# Side-chain swaps in an antibody Fv modelled against glutathione S-transferase

The target was a glutathione S-transferase from Alphaproteobacteria.

Target sequence: MIYTMARAADWRSAEASGQYDGSANDKADGFLHFSTAEQLPGSAAKHRRGETDLMLVAVEAARLGDALKWEPARGGQLFPHLYGSLPLALVDSASPLPLGPDGLHIFPPLDHSPTEES

Starting Fv, with VH and VL each numbered sequentially: VH: QVQLQQSGPRLVRPSQTLSLTCAISGDSISNEFYSWSWIRQSPSRGLEWLGRTNGVLGQKDDYAVSVKSRITVNPDTSRNQFTLQLNSVTPEDTALYYCAREDYPGDGRPIGFVYWGQGTLVTVSS VL: QSALTQPASVSGSPGQSITISCTGTSSDDDIIRHVSWYQQHPDKAPKVLLYENSKRPSGVSSRFSGSKSGNTASLTISGLQAEDQADYHCSSYVAQKEPVFGGGTKLTVL

All structures and effects on binding described here were computed, and none was tested by experiment.

## Mutant 1: VH Y104L

VH Y104L was predicted to weaken binding relative to the starting design. The swap replaced an aromatic ring and its hydroxyl in CDR-H3 with a smaller aliphatic side chain. Neither Fv could be placed reliably on the target, so no particular contact could explain the difference. The starting design remained the running best.

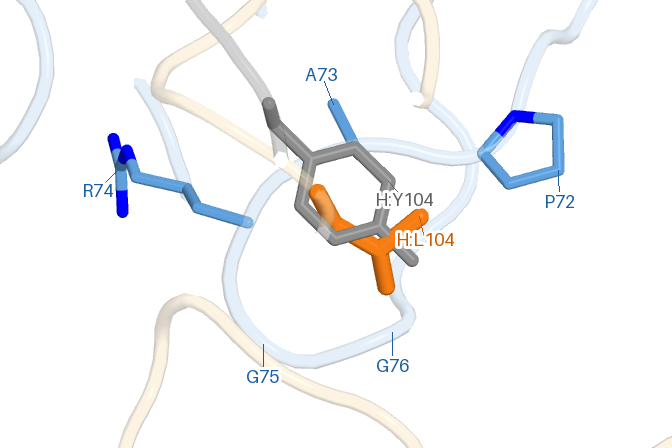
VH Y104L is shown with target P72, A73, R74, G75 and G76, with the old side chain in gray, the new one in orange and target residues in blue. Each close-up shows one of several predicted models, with close polar atoms joined by dashes; only those that persist from model to model count as bonds in the text.

## Mutant 2: VH G108S

With VH G108S, predicted affinity was higher, and this mutant became the running best. The Fv now adopted a defined position, with the new CDR-H3 serine lightly brushing target D29, F31, H33, P72 and A73. Serine adds a hydroxyl and allows fewer backbone conformations than glycine, so it may have helped by steadying the loop.

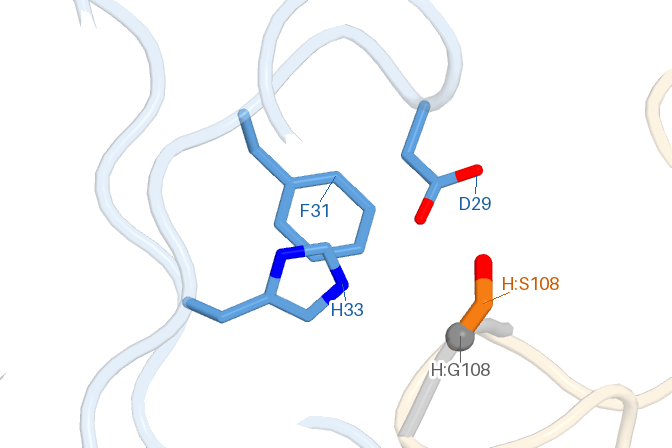
VH G108S is shown with target D29, F31 and H33.

## Mutant 3: VH N54Q + VH D107T

VH N54Q + VH D107T was predicted to diminish binding sharply and was dropped. In the running best, VH N54 in CDR-H2 lay against target G75 and hydrogen-bonded to its backbone. VH D107 in CDR-H3 formed a salt bridge with target R74, a hydrogen bond to S43 and a backbone hydrogen bond with H81, while resting against F79. The mutant had no dependable placement. Losing the aspartate's charge was a plausible cause, although the longer glutamine may have contributed.

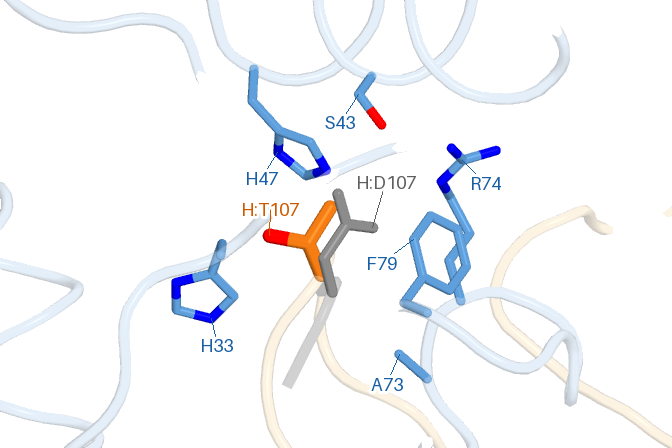
VH D107T is shown with target S43, H47, R74 and F79.

## Mutant 4: VH E32D + VL D30E

The modelled interface improved with VH E32D + VL D30E, and both swaps were carried forward. In CDR-H1, the shorter VH D32 kept the backbone hydrogen bond with target G75 and added a salt bridge to K46. In CDR-L1, the longer VL E30 preserved the salt bridge to target K69. Elsewhere, VL Q96 traded a hydrogen bond to the target W70 backbone for packing against L78. The new charge pair offered the simplest explanation, but neither swap was tried alone.

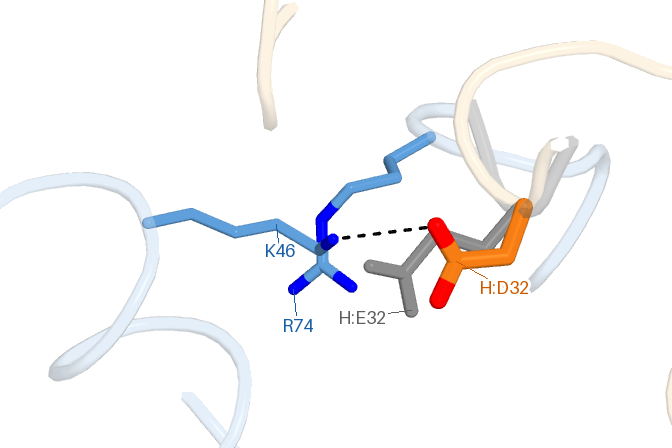
VH E32D is shown with target K46 and R74.

## Mutant 5: VH F33P + VH G106D

Predicted affinity was lower for VH F33P + VH G106D, leaving the running best unchanged. VH F33 had packed against target K46 and R74 and shared a backbone hydrogen bond with G75. Proline, which lacks an amide hydrogen, only grazed R74 and G75. In CDR-H3, VH D106 lost the glycine's backbone bond with target R74 and scarcely reached H47. VH D107 also lost its bond with target H81, although VL R33 gained packing against target Y83. Either swap could have disturbed the backbone pairing.

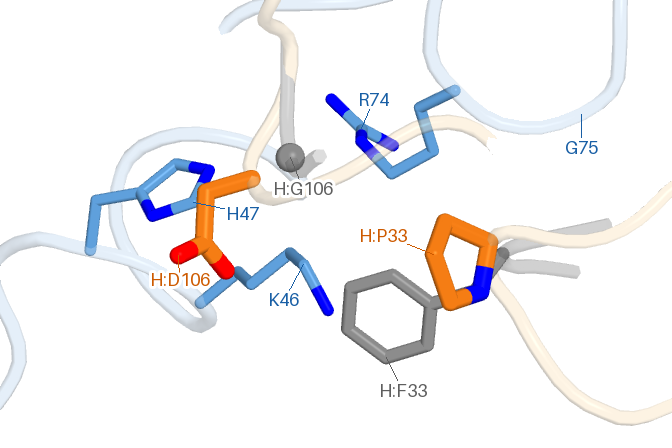
VH F33P + VH G106D is shown with target K46, H47, R74 and G75.

## Mutant 6: VH Y34H

VH Y34H caused the modelled interface to deteriorate and was set aside. Both rings made only glancing contact with target G75, but VH F33 and VH N54 lost their hydrogen bonds to that residue's backbone. VL Q96 also ceased to pack against target L78, while VH D32 gained packing against target K46. The effect appeared indirect, perhaps reflecting a shift in how CDR-H1 sat.

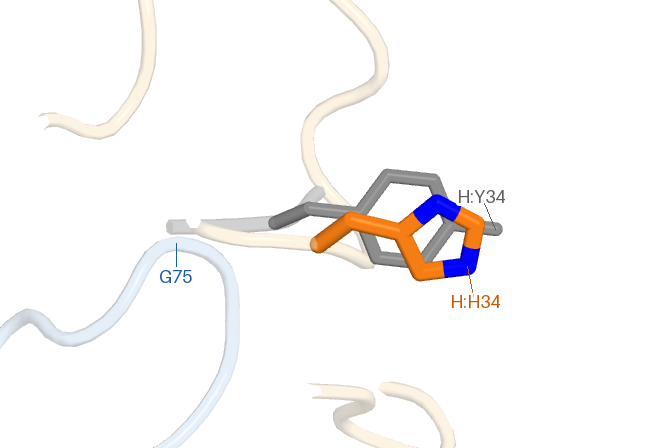
VH Y34H is shown with target G75.

## Mutant 7: VH D107I + VL Q96L

Together, VH D107I + VL Q96L were predicted to weaken binding greatly, and neither was kept. In the running best, VH D107 hydrogen-bonded to target H47 as well as S43 and paired with R74, while VL Q96 in CDR-L3 lay against target L78. The mutant could not be positioned with confidence. Isoleucine cannot supply a carboxylate's polar interactions, which probably mattered, though its effect was not separated from that of the leucine.

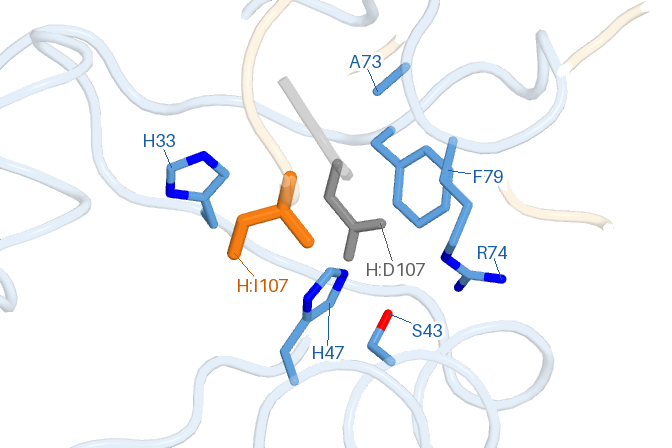
VH D107I is shown with target S43, H47, R74 and F79.

## Mutant 8: VH G106W + VH D107M

VH G106W + VH D107M gave much lower predicted affinity and was discarded. These CDR-H3 neighbours had both held target R74, the glycine through its backbone and the aspartate through its charge. After the swaps, no reliable binding arrangement emerged. Tryptophan may have crowded the loop, and methionine may have left the aspartate's polar partners unsatisfied.

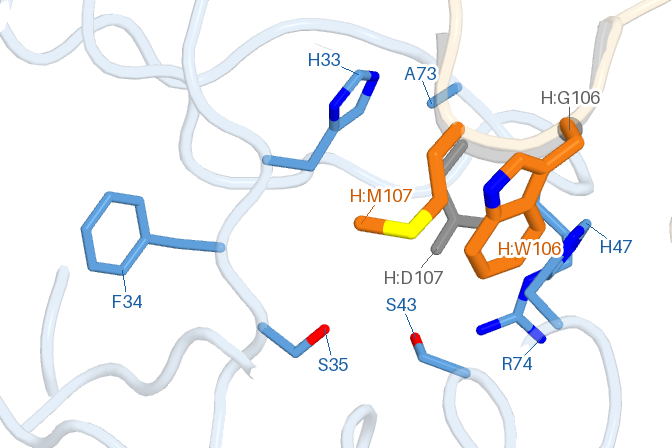
VH G106W + VH D107M is shown with target H33, S43, H47 and R74.

## Mutant 9: VH F33D + VL N53V

VH F33D + VL N53V was predicted to boost binding substantially, and both swaps entered the running best. VH D33 replaced the phenylalanine's packing against target K46 and R74 with a salt bridge to K46, keeping the backbone bond with G75. VL residue 53 in CDR-L2 made no persistent target contact in either form. The gain came even though VH N54 lost packing against target G75 and VL E30 approached the similarly charged target E71. An acid seemed to suit this basic patch, although an indirect contribution from the valine remained possible.

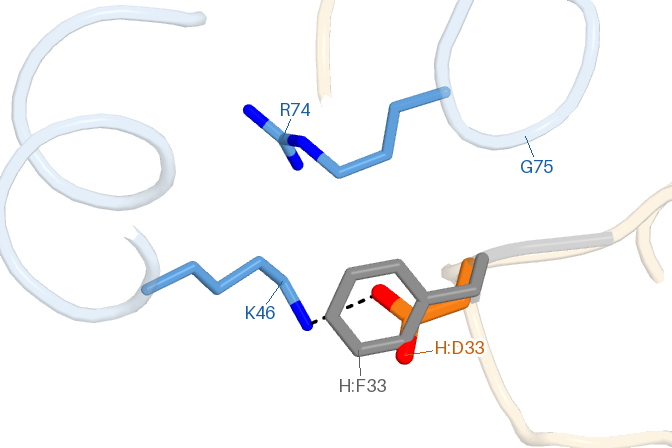
VH F33D is shown with target K46, R74 and G75.

## Mutant 10: VH D107V + VH R109K

The modelled interface deteriorated markedly with VH D107V + VH R109K, so the running best stood. Valine packed against target H47 and R74 and bonded to the R74 backbone, but the aspartate's salt bridge and hydrogen bonds were gone. VH R109 had paired with target E71, whereas lysine lay against D29 and F31 and bonded to the D29 backbone.

VH G106 and VH P110 also lost their respective contacts with target R74 and P72. Gains elsewhere, including a hydrogen bond from VL H34 to target E71, apparently could not offset this rearrangement of CDR-H3.

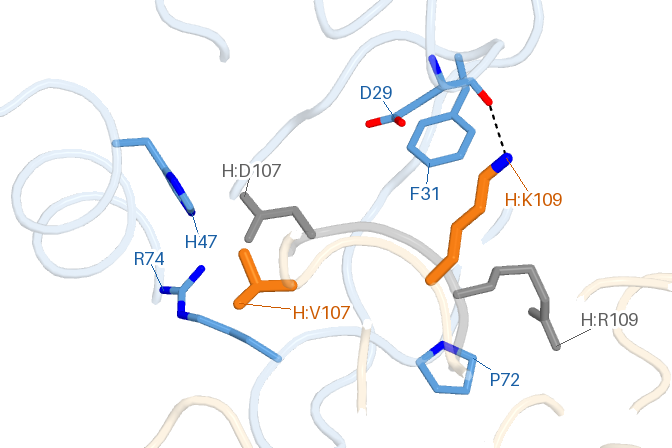
VH D107V + VH R109K is shown with target D29, F31, H47, P72 and R74, with the previous Fv superimposed on the new pose.

## Mutant 11: VH Y104M + VL Q96W

For VH Y104M + VL Q96W, predicted affinity was far lower, and the pair was dropped. VH Y104 had lain along the target stretch from P72 to G76 and hydrogen-bonded to the G76 backbone. Methionine bonded to the R74 backbone instead and no longer packed against R74 or G75. VL W96 lay against target K69 and E71, whereas the glutamine had met L78. VH D33 and VH D107 also lost hydrogen bonds to target G75 and H47, respectively. Removing one ring or adding the other could have unsettled the fit.

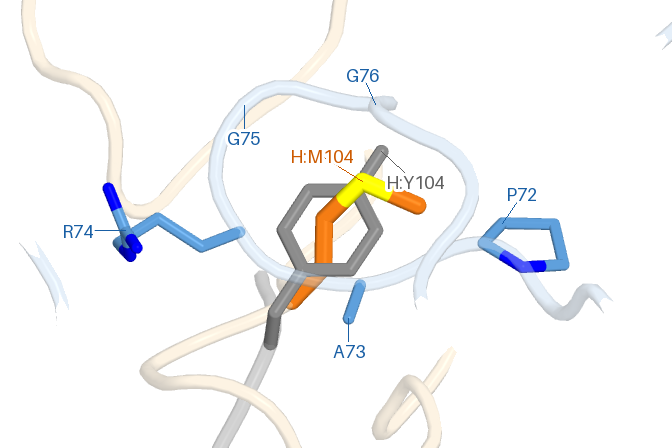
VH Y104M is shown with target P72 through G76.

## Mutant 12: VH D33N

VH D33N was predicted to diminish binding, so the aspartate stayed. Asparagine retained the backbone bond with target G75, but the salt bridge to K46 became an ordinary hydrogen bond. New packing by VH N54 against target G75 and VH R109 against target F31 did not compensate. Because the amide and the acid are nearly the same shape, this comparison suggested that the negative charge itself was valuable.

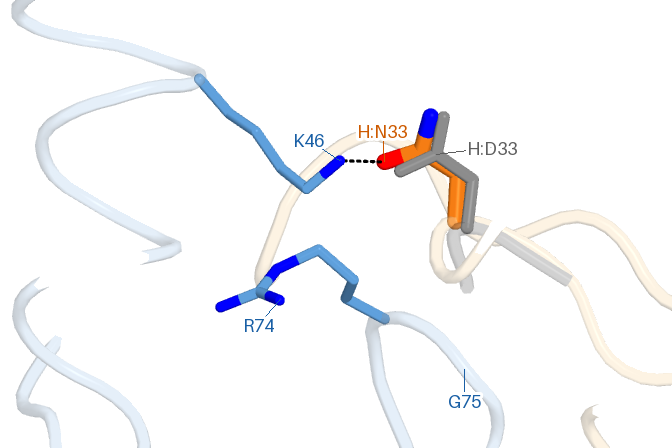
VH D33N is shown with target K46, R74 and G75.

## Mutant 13: VH S35N + VH Y104V

With VH S35N + VH Y104V, the modelled interface deteriorated severely, and neither swap was retained. VH N35 in CDR-H1 hydrogen-bonded to the backbone of target G76, which serine had only skimmed. VH V104 bonded to the target R74 backbone but packed against A73 alone, giving up most of the tyrosine's reach. Again, VH D33 and VH D107 lost their bonds to target G75 and H47. Alongside the leucine and methionine mutants, this pointed to a preference for tyrosine's broad ring, though only leucine was tried alone.

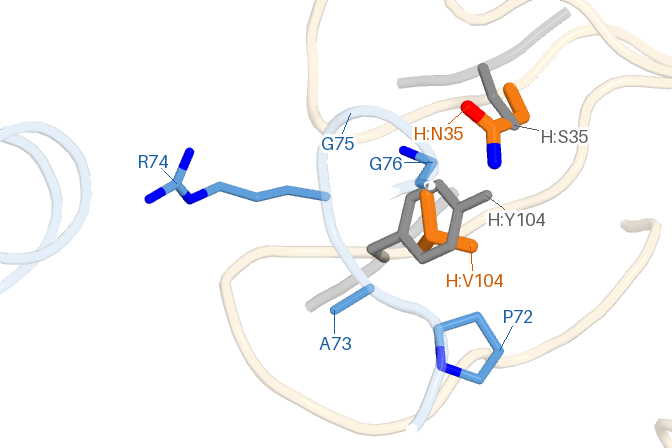
VH S35N + VH Y104V is shown with target P72 through G76.

## Mutant 14: VH P105E + VH P110A

VH P105E + VH P110A was predicted to strengthen binding and became the running best. VH residue 105 had no lasting target contact before or after. VH P110 had rested against target P72, whereas alanine, whose amide hydrogen is available, formed a backbone hydrogen bond with it.

VH R109 switched its salt bridge from target E71 to D29. VL E30 paired with target K69 and no longer sat close to E71, and VL R33 gained packing against target K69. Removing the prolines may have let CDR-H3 settle more comfortably, but the share of each swap was unresolved.

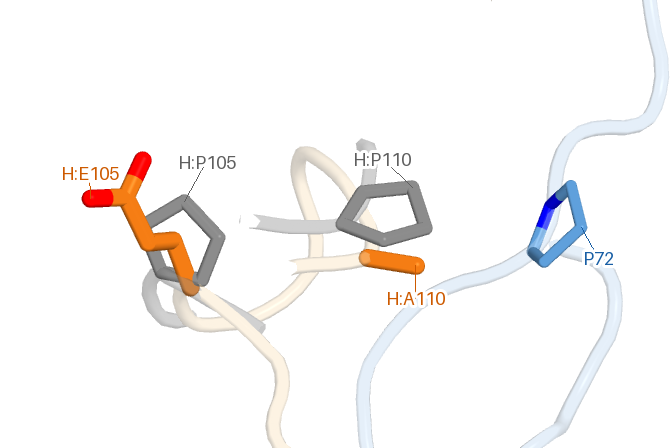
VH P105E + VH P110A is shown with target P72.

## Mutant 15: VH G55P

Predicted affinity was essentially unchanged by VH G55P, which was not adopted. Neither glycine nor proline engaged the target consistently from this CDR-H2 position, and the loop appeared to tolerate the added rigidity. VL R33 came near the likewise positive target K69 without an evident net cost.

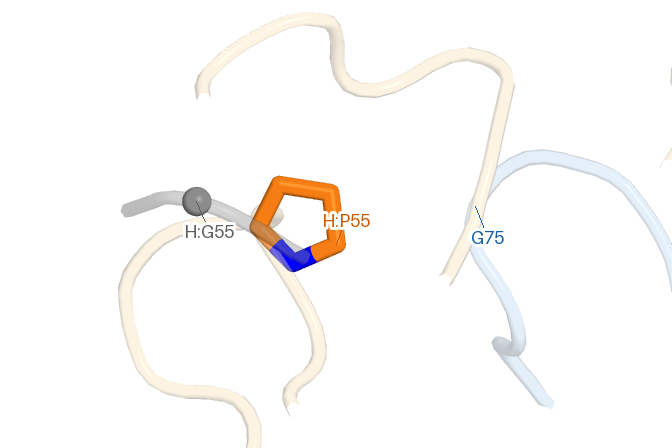
VH G55P is shown with target G75.

## Mutant 16: VL Y93L

VL Y93L was predicted to weaken binding drastically, and the tyrosine was kept. This CDR-L3 residue had packed against target P72, and with leucine the Fv no longer had a well-defined position. Aromatic rings often stack favorably against proline, an interaction that a branched aliphatic side chain probably could not reproduce.

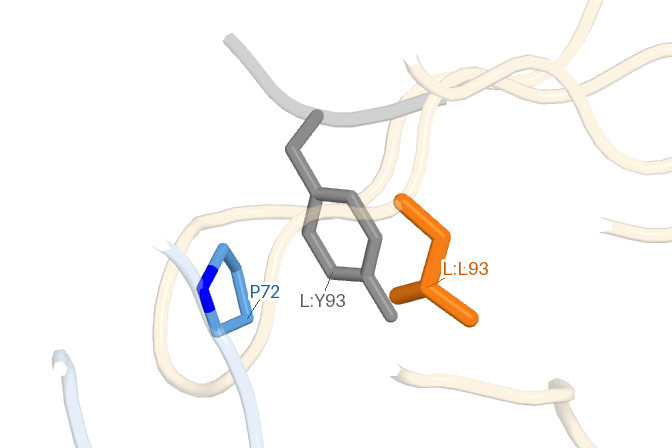
VL Y93L is shown with target P72, with the mutant superimposed on the earlier design's pose.

## Mutant 17: VH Y34R

VH Y34R left predicted affinity about the same, and the running best was retained. Arginine, like tyrosine, made only marginal contact with target G75, although VH D33 lost its backbone bond there. An aromatic ring thus seemed dispensable. The residue's own contacts did not explain why histidine, tried in an earlier background, had fared worse.

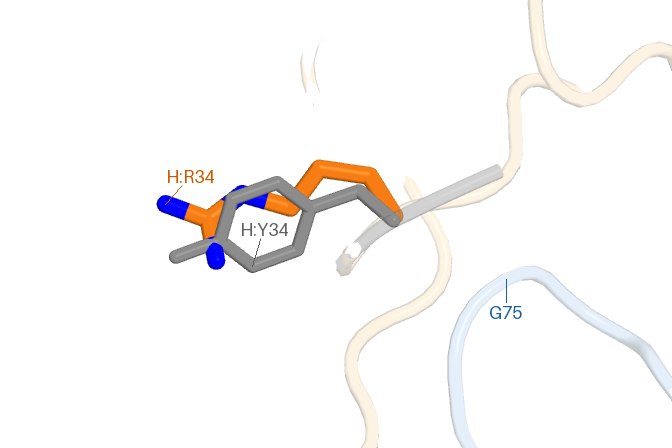
VH Y34R is shown with target G75.

## The resulting design

Mutant 14 was the best overall, with a confidently modelled interface and much higher predicted affinity than the start. It carried VH E32D + F33D + P105E + G108S + P110A and VL D30E + N53V.

Final sequence: VH: QVQLQQSGPRLVRPSQTLSLTCAISGDSISNDDYSWSWIRQSPSRGLEWLGRTNGVLGQKDDYAVSVKSRITVNPDTSRNQFTLQLNSVTPEDTALYYCAREDYEGDSRAIGFVYWGQGTLVTVSS VL: QSALTQPASVSGSPGQSITISCTGTSSDDEIIRHVSWYQQHPDKAPKVLLYEVSKRPSGVSSRFSGSKSGNTASLTISGLQAEDQADYHCSSYVAQKEPVFGGGTKLTVL

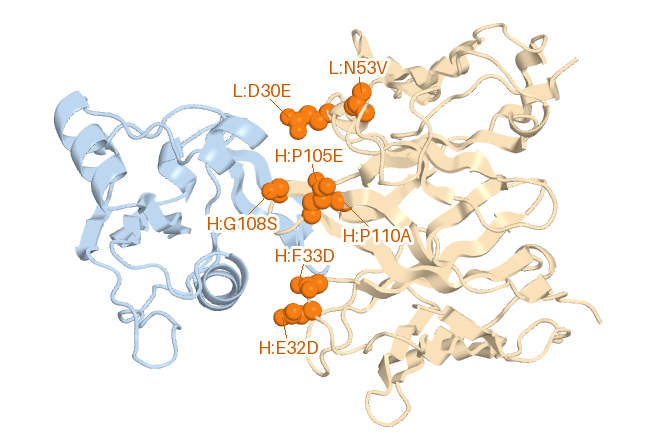
The whole final complex is shown with the target in pale blue, the Fv in pale orange and side chains that differ from the start as orange spheres.

## What the target wanted from a binder

The predictions favored a CDR-H3 that followed the target segment from P72 to G76. VH Y104 supplied a broad aromatic surface, while the small VH G106 and A110 made backbone hydrogen bonds with target R74 and P72, respectively. VL Y93 added a ring against target P72, and VL Q96 and K97 packed against target L78.

Around this segment, the models favored complementary charges and polar groups. Aspartates at VH 32 and 33 met target K46, and VH D107 engaged target R74, S43 and H47. The small, polar VH S108 hydrogen-bonded to target D29 and H33, while VH R109 paired with that same D29. VL E30 matched target K69, and VL R33 and H34 engaged target E71.

The predictions argued against aliphatic replacements for VH Y104 or VL Y93, neutralizing VH D33, and histidine at VH 34. Every mutant that replaced VH D107 fared far worse, and those that enlarged VH G106 also lost ground, although each carried a second swap. The models were more tolerant at VH 55, where proline made little difference.